# Substitutions in an antibody Fv against a Holdemanella Fic family protein

The target was a Fic family protein from Holdemanella.

Target sequence: MINPFKTTKPADVETELDALLEKFQNKGVLSFEDIVEFHVCFERIHPFGDGNGRTGRMILFKQCLQNSHIPFVLLDRDRAFYLRGLKEWDFERNYLIDTLLTQQDIYASVCEQFDIFKDFGQKELSKNKIVDKND

Starting Fv, numbered sequentially along each chain: VH: QVQLQQPGAELVQPGTSVRLSCKASGYTYRRSTIHWVKQRPGQGLEWIGEILVRGGYTNYNEKFKTKATLTVDKSSSTAYMQLSSLTSEDSAVYYCTRKNPRPPELDYWGQGTLVTVSA VL: DIQMTQSPASLSASVGETVTITCRASGNIESRLAWYQQKQGKSPQLLVYNADELADGVPSRFSGSESGTQYSLKINSLQPEDFGSYYCQHVDKNVYTFGSGTKLELK

A model of the two together, with the target as the first chain:
């Protein structure tokens, strides 16, 4: 288990988790930046003895779906950039955001390949992905 | 090779707005952040803000949050900064510069646009 | 909030001399400091990043160093093209801050 930052003391976990949940419950529709901020805060609180990384990334995936963002999974080859992005968050957050947007682009490409997003809205997302390929 | 092209000068009137351009070439535009920096005559460098080209996400120096608006046009590889409600305090050279998501830091700079606000 | 103090504000030196410019941080910035050179009438140019790593094409007479919260740019054996202004820059809490600058003038 790799943890690139200090985590919340066990005695403070419940209080900080409650504060985190309250902070975001009042925002309505979450931006991608909001979802990433939640993820960073969750990983810093580290509320479980094991599986915090996977749980945090599952929550991130679900929050993307709930807020109309393309979800993603973290590829093993990009894990070092992700962990560095978590470490850098207090200094420059765009390191992590850019890393996760790259994962999102990959996820969208995979979903288009397998025709998973056949519904009207998913076709529009696949169209936007193609426009970015010449970058 | 990497170039950020800016117009050389803009002469503008107080109370108006101006939109400064920064056209990028010679690298993969969508994988960078564009930063904007102000320099008044004879003074140092002041960071205005940044825009992450891939997602359009902006981050501003609080001092400039109501003065500057950053946007990008990915199809033309051009970043823009709009300065509003111009006063003589806005007369300066404005640079755009690239930041890679990894080191090095602000590695390529435009030539700067001299904005002169005169009555 | 971390504040940076750059010194000296100006410095006169002759070709061939060795000079040192400093930036002191009020707290830990974990080597997140860069150095820029700006010649009169020109854009800034990156010299050093991560406190001590030279940017591509920068002559080896330039070096950056870190001691605690003090960051230094050393220029060995000054050349005529080295005169101009020098700025440190750090990032913290998503705010990019430049030092006040050091003007290096030919004596």
């Amino acid at each position: 288990m790799i943890n690139p930052f200090k985590t919340t003391k066990p005695a403070d976990v419940e209080t900080e988790l409650d504060a985190l949940l309250e902070k975001f419950q009042n925002k309505g529709v979450l931006s991608f930046e909001d979802i990433v901020e939640f993820h960073v805060c969750f990983e810093r609180i580290h509320p479980f003895g094991d599986g915090n990384g996977r749980t945090g990334r599952m929550i991130l995936f679900k929050q993307c779906l709930q807020n109309s963002h393309i979800p993603f999974v973290l590829l093993d080859r990009d894990r070092a950039f992700y962990l560095r992005g978590l470490k850098e968050w207090d200094f420059e957050r765009n390191y992590l955001i850019d890393t996760l947007l790259t994962q999102q682009d990959i996820y969208a490409s995979v979903c288009e390949q397998f025709d998973i997003f056949k519904d009207f809205g998913q076709k529009e997302l696949s169209k936007n992905k193609i426009v970015d390929k010449n970058d | 090779q990497v170039q950020l092209q800016q117009p050389g000068a803009e002469l503008v009137q107080p109370g108006t707005s101006v939109r400064l351009s920064c056209k990028a070439s010679g690298y993969t535009y969508r994988r960078s952040t564009i930063h904007w920096v102000k320099q008044r005559p004879g003074q140092g460098l002041e960071w205005i803000g940044e825009i992450l080209v891939r997602g359009g996400y902006t981050n501003y120096n609080e001092k400039f949050k109501t003065k500057a608006t950053l946007t990008v046009d990915k199809s033309s590889s051009t970043a823009y900064m709009q300065l509003s409600s111009l006063t003589s305090e806005d007369s300066a050279v404005y640079y755009c510069t690239r930041k890679n998501p990894r080191p090095p830091e602000l590695d390529y700079w435009g030539q700067g646009t001299l904005v002169t606000v005169s009555a | 909030d971390i504040q940076m103090t750059q010194s000296p504000a100006s410095l006169s030196a002759s070709v061939g001399e060795t000079v040192t410019i400093t930036c002191r941080a009020s707290g830990n910035i974990e080597s997140r400091l860069a150095w820029y050179q700006q010649k009169q009438g020109k854009s800034p140019q990156l010299l050093v990043y991560n406190a001590d790593e030279l940017a591509d094409g920068v002559p080896s007479r330039f070096s950056g160093s870190e001691s605690g919260t003090q960051y230094s740019l050393k220029i060995n054996s000054l050349q005529p093209e080295d005169f101009g202004s020098y700025y440190c820059q750090h990032v913290d809490k998503n705010v990019y801050t430049f030092g006040s600058g050091t003007k290096l003038e030919l004596k």

All structures and outcomes described here were predicted computationally, and none was checked by experiment.

## Step 1: heavy-chain P101L and E105L

Together, heavy-chain P101L and E105L in CDR-H3 improved predicted binding. P101 had only grazed target Y95 and D98, whereas leucine rested against both. E105 had sat close to the similarly charged target E92, and its replacement made no lasting contact. Fuller packing, relief of repulsion or both may have helped. The pair was carried forward in the parent, the best design so far.

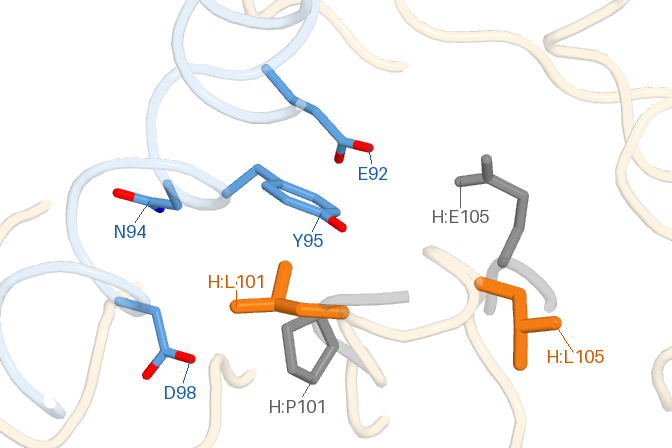
Heavy-chain P101L and E105L near target E92, N94, Y95 and D98, with old side chains gray, new ones orange and target residues blue. Here and below, any dashes link polar atoms that lie close in one sampled model; the text goes by what most predictions agree on, which may be fewer bonds.

## Step 2: light-chain R32L

Light-chain R32L in CDR-L1 reduced predicted binding and was dropped. Leucine preserved the contact with target F91 but could not form arginine's salt bridge to target E88, which probably explained the cost. Heavy-chain L52 and Y57 also lost contacts with target N94 and I97, respectively.

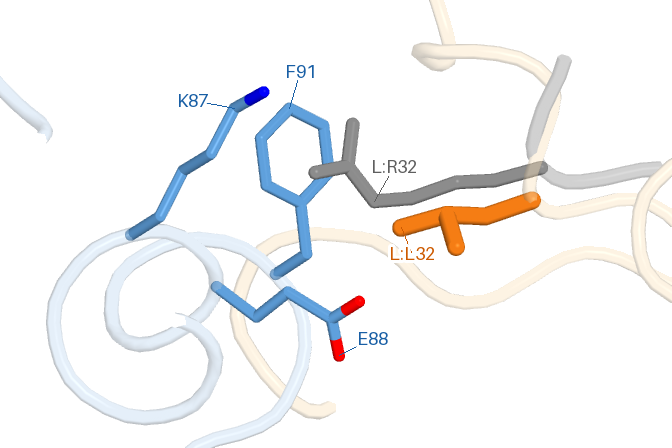
Light-chain R32L beside target K87, E88 and F91.

## Step 3: heavy-chain L52N

With heavy-chain L52N in CDR-H2, predicted binding was essentially unchanged. Leucine's packing against target N94 and I97 gave way to a hydrogen bond with N94, apparently an even trade. The parent kept leucine.

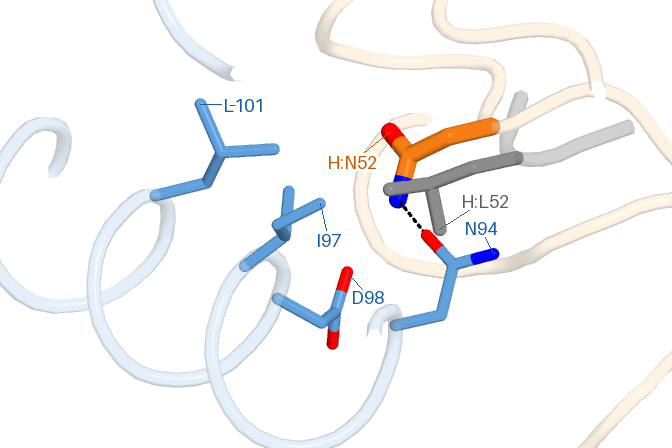
Heavy-chain L52N among target N94, I97, D98 and L101.

## Step 4: heavy-chain R30H and light-chain K93Q

Heavy-chain R30H and light-chain K93Q left predicted binding about the same and were not kept. In CDR-H1, histidine gave up the salt bridge to target D105. In CDR-L3, glutamine retained the backbone hydrogen bond to target D90 and added another to F91; such bonds need no particular side chain.

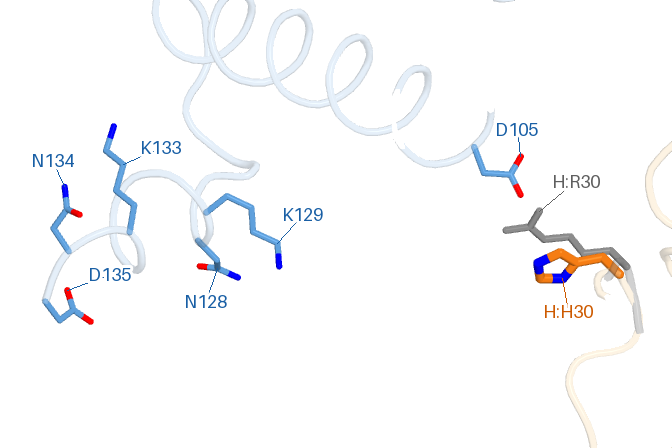
Heavy-chain R30H near target D105, N128 and D135.

## Step 5: heavy-chain R102K and light-chain D92R

Pairing heavy-chain R102K with light-chain D92R made little difference to predicted binding. In CDR-H3, lysine reproduced arginine's contacts with target F81, Y95 and T99 and added a salt bridge to D98. The new CDR-L3 arginine lay against target F91, which aspartate had only skimmed, while light-chain N94 lost contact with target E92. The added contacts brought no evident net benefit, and the parent stood.

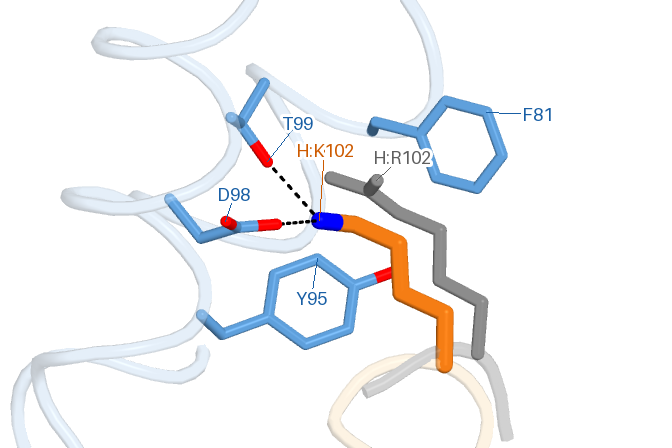
Heavy-chain R102K with target F81, Y95, D98 and T99.

## Step 6: heavy-chain R30T and light-chain K93N

Predicted binding held roughly steady after heavy-chain R30T and light-chain K93N, and neither was retained. Threonine lost the salt bridge to target D105 and merely brushed V131, while asparagine maintained the backbone bond to target D90. Along with step 4, this suggested that neither original side chain was essential.

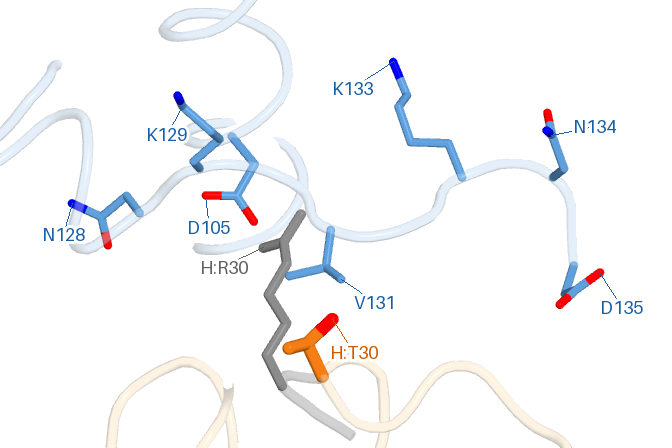
Heavy-chain R30T near target D105, V131 and D135.

## Step 7: heavy-chain Y27N and E50P

Heavy-chain Y27N and E50P sharply reduced predicted binding and were discarded. Position 27 in CDR-H1 had no stable target contact before or after. In CDR-H2, proline removed E50's hydrogen bond to target N94, and heavy-chain R30 also lost its salt bridge to target D105. The missing hydrogen bond may have mattered, but either substitution could also have disturbed its loop's shape.

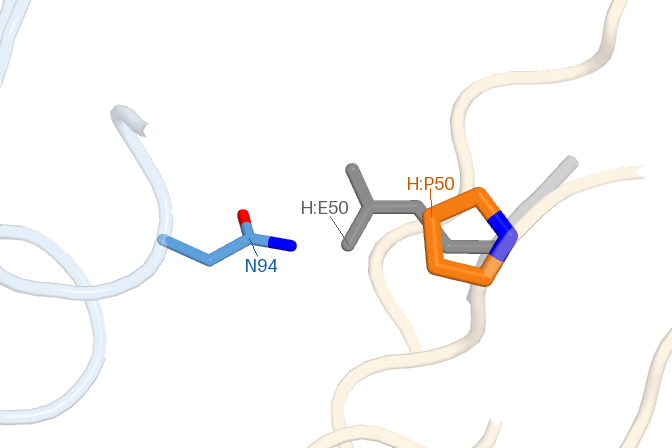
Heavy-chain E50P beside target N94.

## Step 8: heavy-chain L52Y and R102L

The combination of heavy-chain L52Y and R102L greatly reduced predicted binding, so the parent stayed. Tyrosine exchanged contacts with target N94 and I97 for contacts with D98 and L101, including a hydrogen bond to D98, and heavy-chain R54 lost its hold on target L101. Leucine at 102 still met target F81 but gave up Y95 and the hydrogen bond to T99, although heavy-chain P104 picked up target Y95. Crowding by the ring and loss of a long basic side chain were both plausible causes.

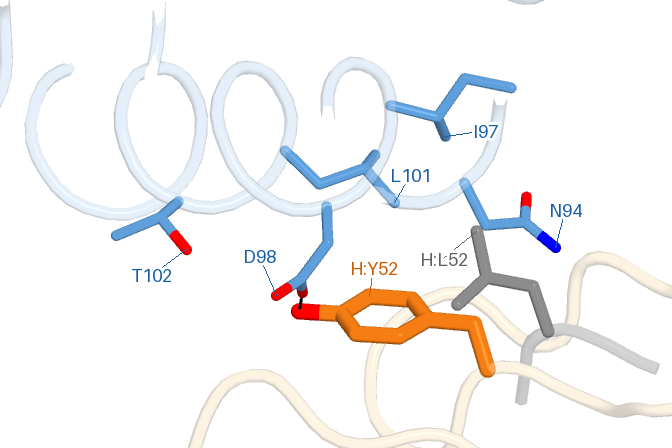
Heavy-chain L52Y among target N94, I97, D98, L101 and T102.

## Step 9: heavy-chain L106K and light-chain D92Y

Heavy-chain L106K with light-chain D92Y improved predicted binding, giving a new parent. Aspartate had made only glancing contact with target D90 and F91; tyrosine settled against F91, a suitable partner for an aromatic ring. Position 106 in CDR-H3 had no persistent target contact in either form, though it could have acted indirectly, so neither substitution could be credited alone.

Elsewhere, heavy-chain R31 gained a hydrogen bond to target T102 and a salt bridge to D135, and heavy-chain T33 reached target N94. Heavy-chain L52 parted from target I97, and light-chain N94 from target E92.

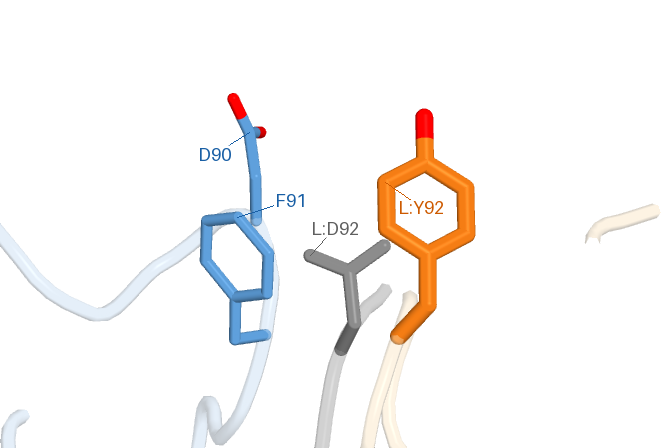
Light-chain D92Y beside target D90 and F91.

## Step 10: heavy-chain G55R and light-chain Y92R

After heavy-chain G55R and light-chain Y92R, predicted binding was largely unchanged. Where glycine had scarcely reached target L101, the CDR-H2 arginine lay against it, hydrogen-bonded to target Q104 and formed a salt bridge with D105. The light-chain arginine lost most of tyrosine's contact with target F91, and packing around heavy-chain L52, R54 and Y57 rearranged. Gains and losses may have cancelled, and the pair was set aside.

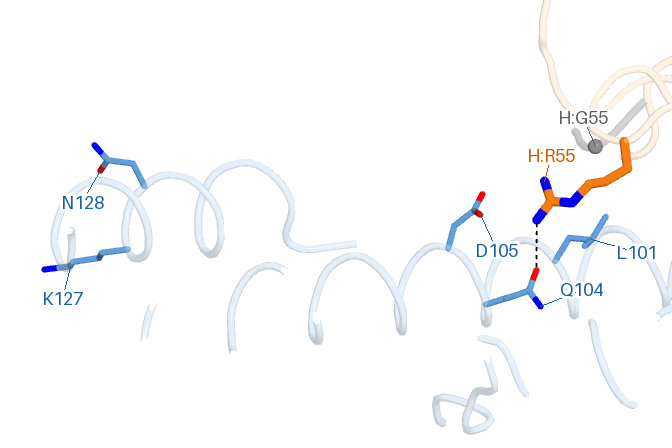
Heavy-chain G55R near target L101, Q104 and D105.

## Step 11: heavy-chain R31S

On its own, heavy-chain R31S in CDR-H1 improved predicted binding and joined the parent. Arginine had formed salt bridges with target D98 and D135 and a hydrogen bond with T102. Serine hydrogen-bonded to D98 and had a backbone hydrogen bond with D135. Meanwhile, heavy-chain L101 gained a backbone hydrogen bond with target R84, and heavy-chain P103 met target F81. The smaller residue may have let the neighboring loops seat better.

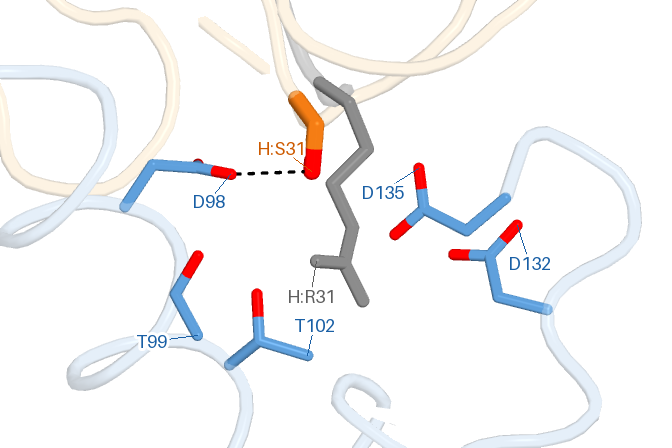
Heavy-chain R31S with target D98, T102 and D135.

## Step 12: heavy-chain T28D

Heavy-chain T28D in CDR-H1 had no appreciable effect on predicted binding and was not adopted. Threonine's faint contact with target N134 disappeared, consistent with a peripheral position that contributed little.

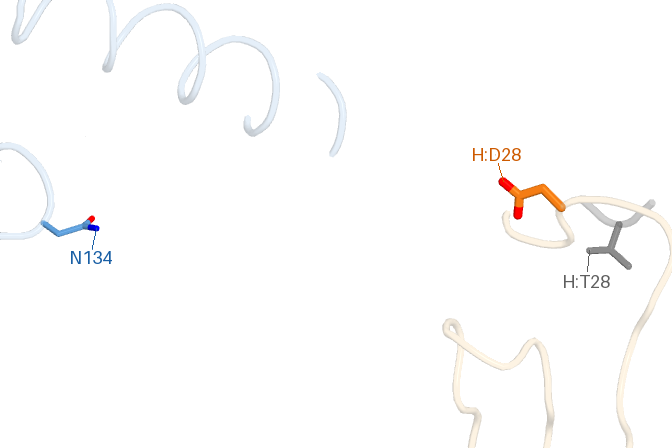
Heavy-chain T28D near target N134.

## Step 13: heavy-chain S31Y and light-chain N94D

Heavy-chain S31Y and light-chain N94D left predicted binding near that of the parent, which was retained. Tyrosine traded serine's hydrogen bonds for packing against target T102, and the CDR-H3 contacts gained in step 11 vanished. In CDR-L3, aspartate preserved asparagine's bonds to the backbone of target F91 and R93 and added a salt bridge to R93. That gain may have offset a cost from tyrosine.

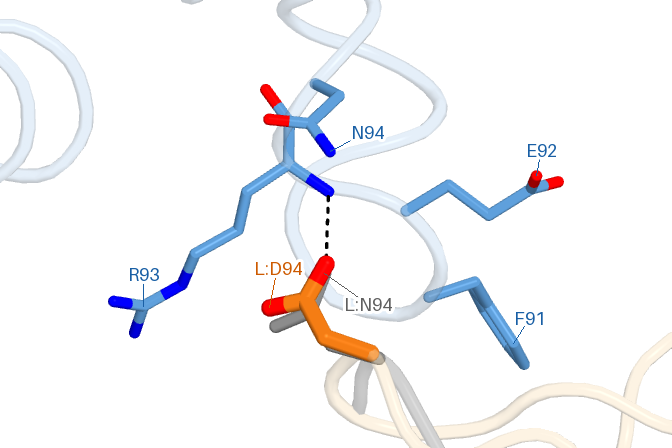
Light-chain N94D beside target F91, E92, R93 and N94.

## Step 14: heavy-chain P103L and light-chain Y96T

With heavy-chain P103L in CDR-H3 and light-chain Y96T in CDR-L3, predicted binding stayed about level. Leucine lost proline's contact with target F81, and threonine lost tyrosine's hydrogen bond and packing with target E92. Among other shifts, heavy-chain R54 gained a salt bridge to target D132, but the contacts did not clearly explain the tolerance. Neither substitution was kept.

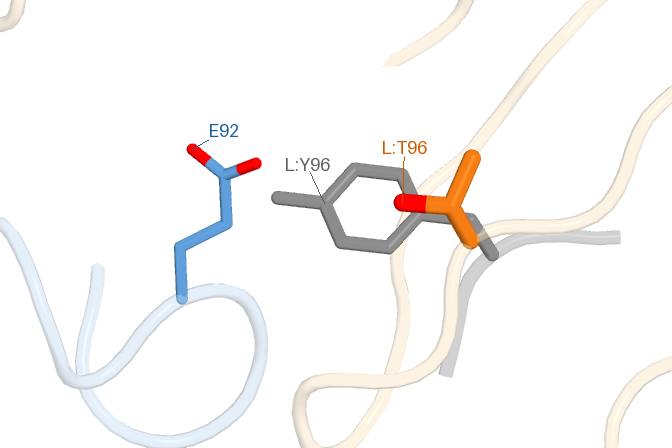
Light-chain Y96T near target E92.

## Step 15: light-chain N94L

Light-chain N94L strongly reduced predicted binding and was rejected. Leucine still leaned on target R93, but the hydrogen bonds to the backbone of target F91 and R93 were gone, as was light-chain V91's contact with target E92. Since aspartate had preserved those bonds, a small polar side chain appeared to hold CDR-L3 against this target loop.

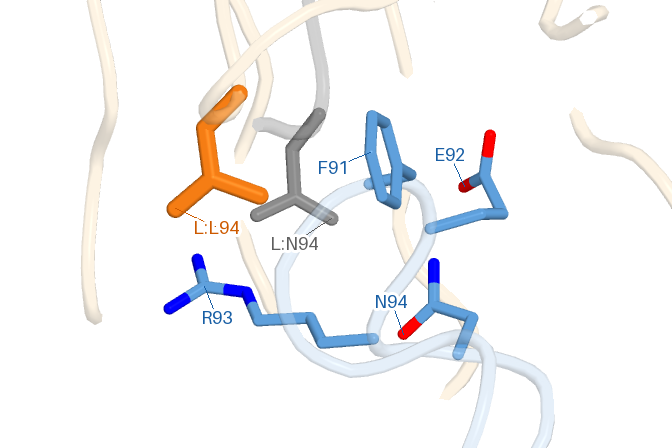
Light-chain N94L beside target F91, E92, R93 and N94.

## Step 16: heavy-chain R54A

Heavy-chain R54A in CDR-H2 caused a large reduction in predicted binding and was not kept. Arginine had formed salt bridges with target D98, D105 and D135, hydrogen-bonded to T102 and lain along L101 and T102. Alanine retained only the L101 contact. The Fv shifted on the target, and heavy-chain S31 and L52 lost their contacts with target D98, suggesting that arginine had anchored the region in this acidic patch.

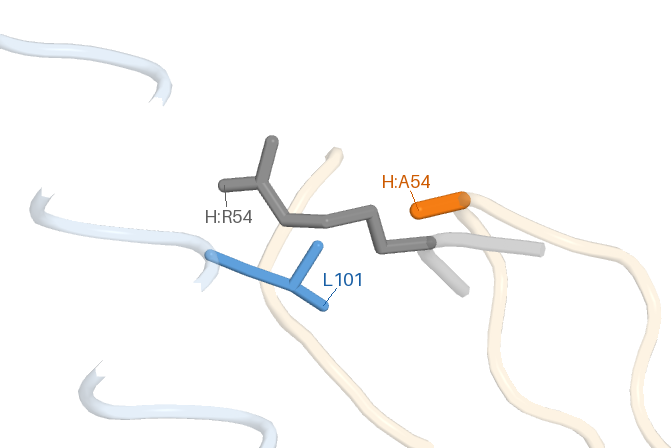
Heavy-chain R54A near target L101, with the old binder overlaid on the new pose.

## Step 17: heavy-chain Y57N

With heavy-chain Y57N in CDR-H2, predicted binding was much reduced, and the parent was kept. Tyrosine had spanned target E33, I97 and L101. Asparagine stayed against E33 and hydrogen-bonded to target S31 but left the hydrophobic pair. The Fv again moved, with the same losses at heavy-chain S31 and L52. The ring's broad surface probably helped set the binding orientation.

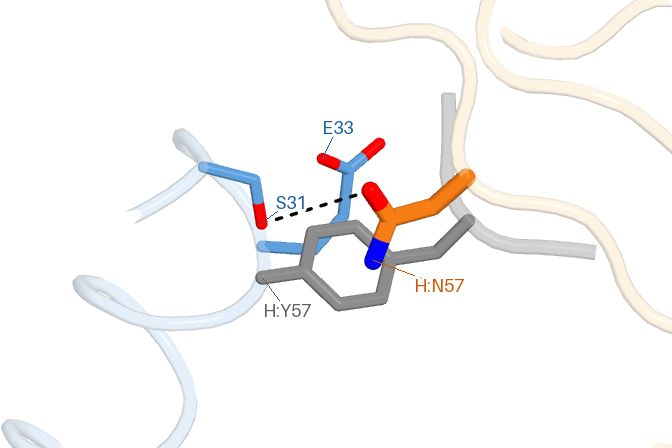
Heavy-chain Y57N near target S31 and E33, with the old binder overlaid on the new pose.

## The resulting design

The best design came from step 11 and carried heavy-chain R31S, P101L, E105L and L106K with light-chain D92Y. Its predicted binding was greatly improved over the start, and its interface was modelled with confidence.

Final sequence: VH: QVQLQQPGAELVQPGTSVRLSCKASGYTYRSSTIHWVKQRPGQGLEWIGEILVRGGYTNYNEKFKTKATLTVDKSSSTAYMQLSSLTSEDSAVYYCTRKNLRPPLKDYWGQGTLVTVSA VL: DIQMTQSPASLSASVGETVTITCRASGNIESRLAWYQQKQGKSPQLLVYNADELADGVPSRFSGSESGTQYSLKINSLQPEDFGSYYCQHVYKNVYTFGSGTKLELK

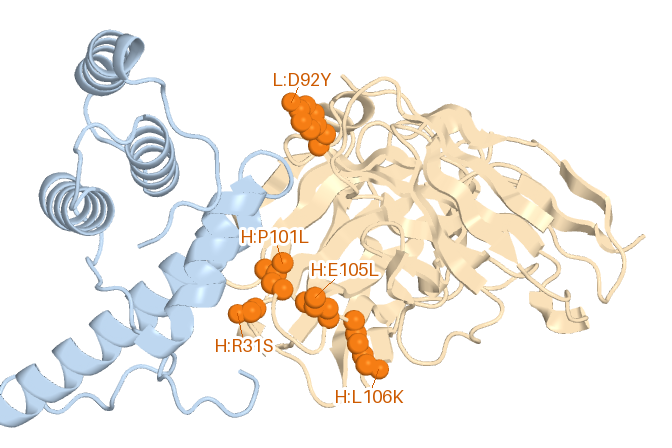
The whole final complex, with the target pale blue, the binder pale orange and side chains that differ from the start as orange spheres.

## What the predictions favored

Along the target helix spanning N94 to D105, the predictions favored a long basic side chain at heavy-chain 54 for the acidic patch and an aromatic ring at heavy-chain 57 over target I97 and L101. Serine outperformed arginine at heavy-chain 31, so more salt bridges were not always better. Around target E88 to R93, the models preferred a positive charge at light-chain 32 and a small hydrogen-bonding residue at light-chain 94.

Evidence from paired substitutions was less direct. It supported leucine at heavy-chain 101 against target Y95, an uncharged heavy-chain 105 in place of the acid near target E92, and tyrosine at light-chain 92 against target F91 alongside heavy-chain K106. Heavy-chain 28 and 30 and light-chain 93 tolerated the replacements tried.

The predictions argued against truncating heavy-chain R54, removing the ring of heavy-chain Y57, or placing leucine at light-chain 32 or 94. They also disfavored the heavy-chain pairs Y27N with E50P and L52Y with R102L.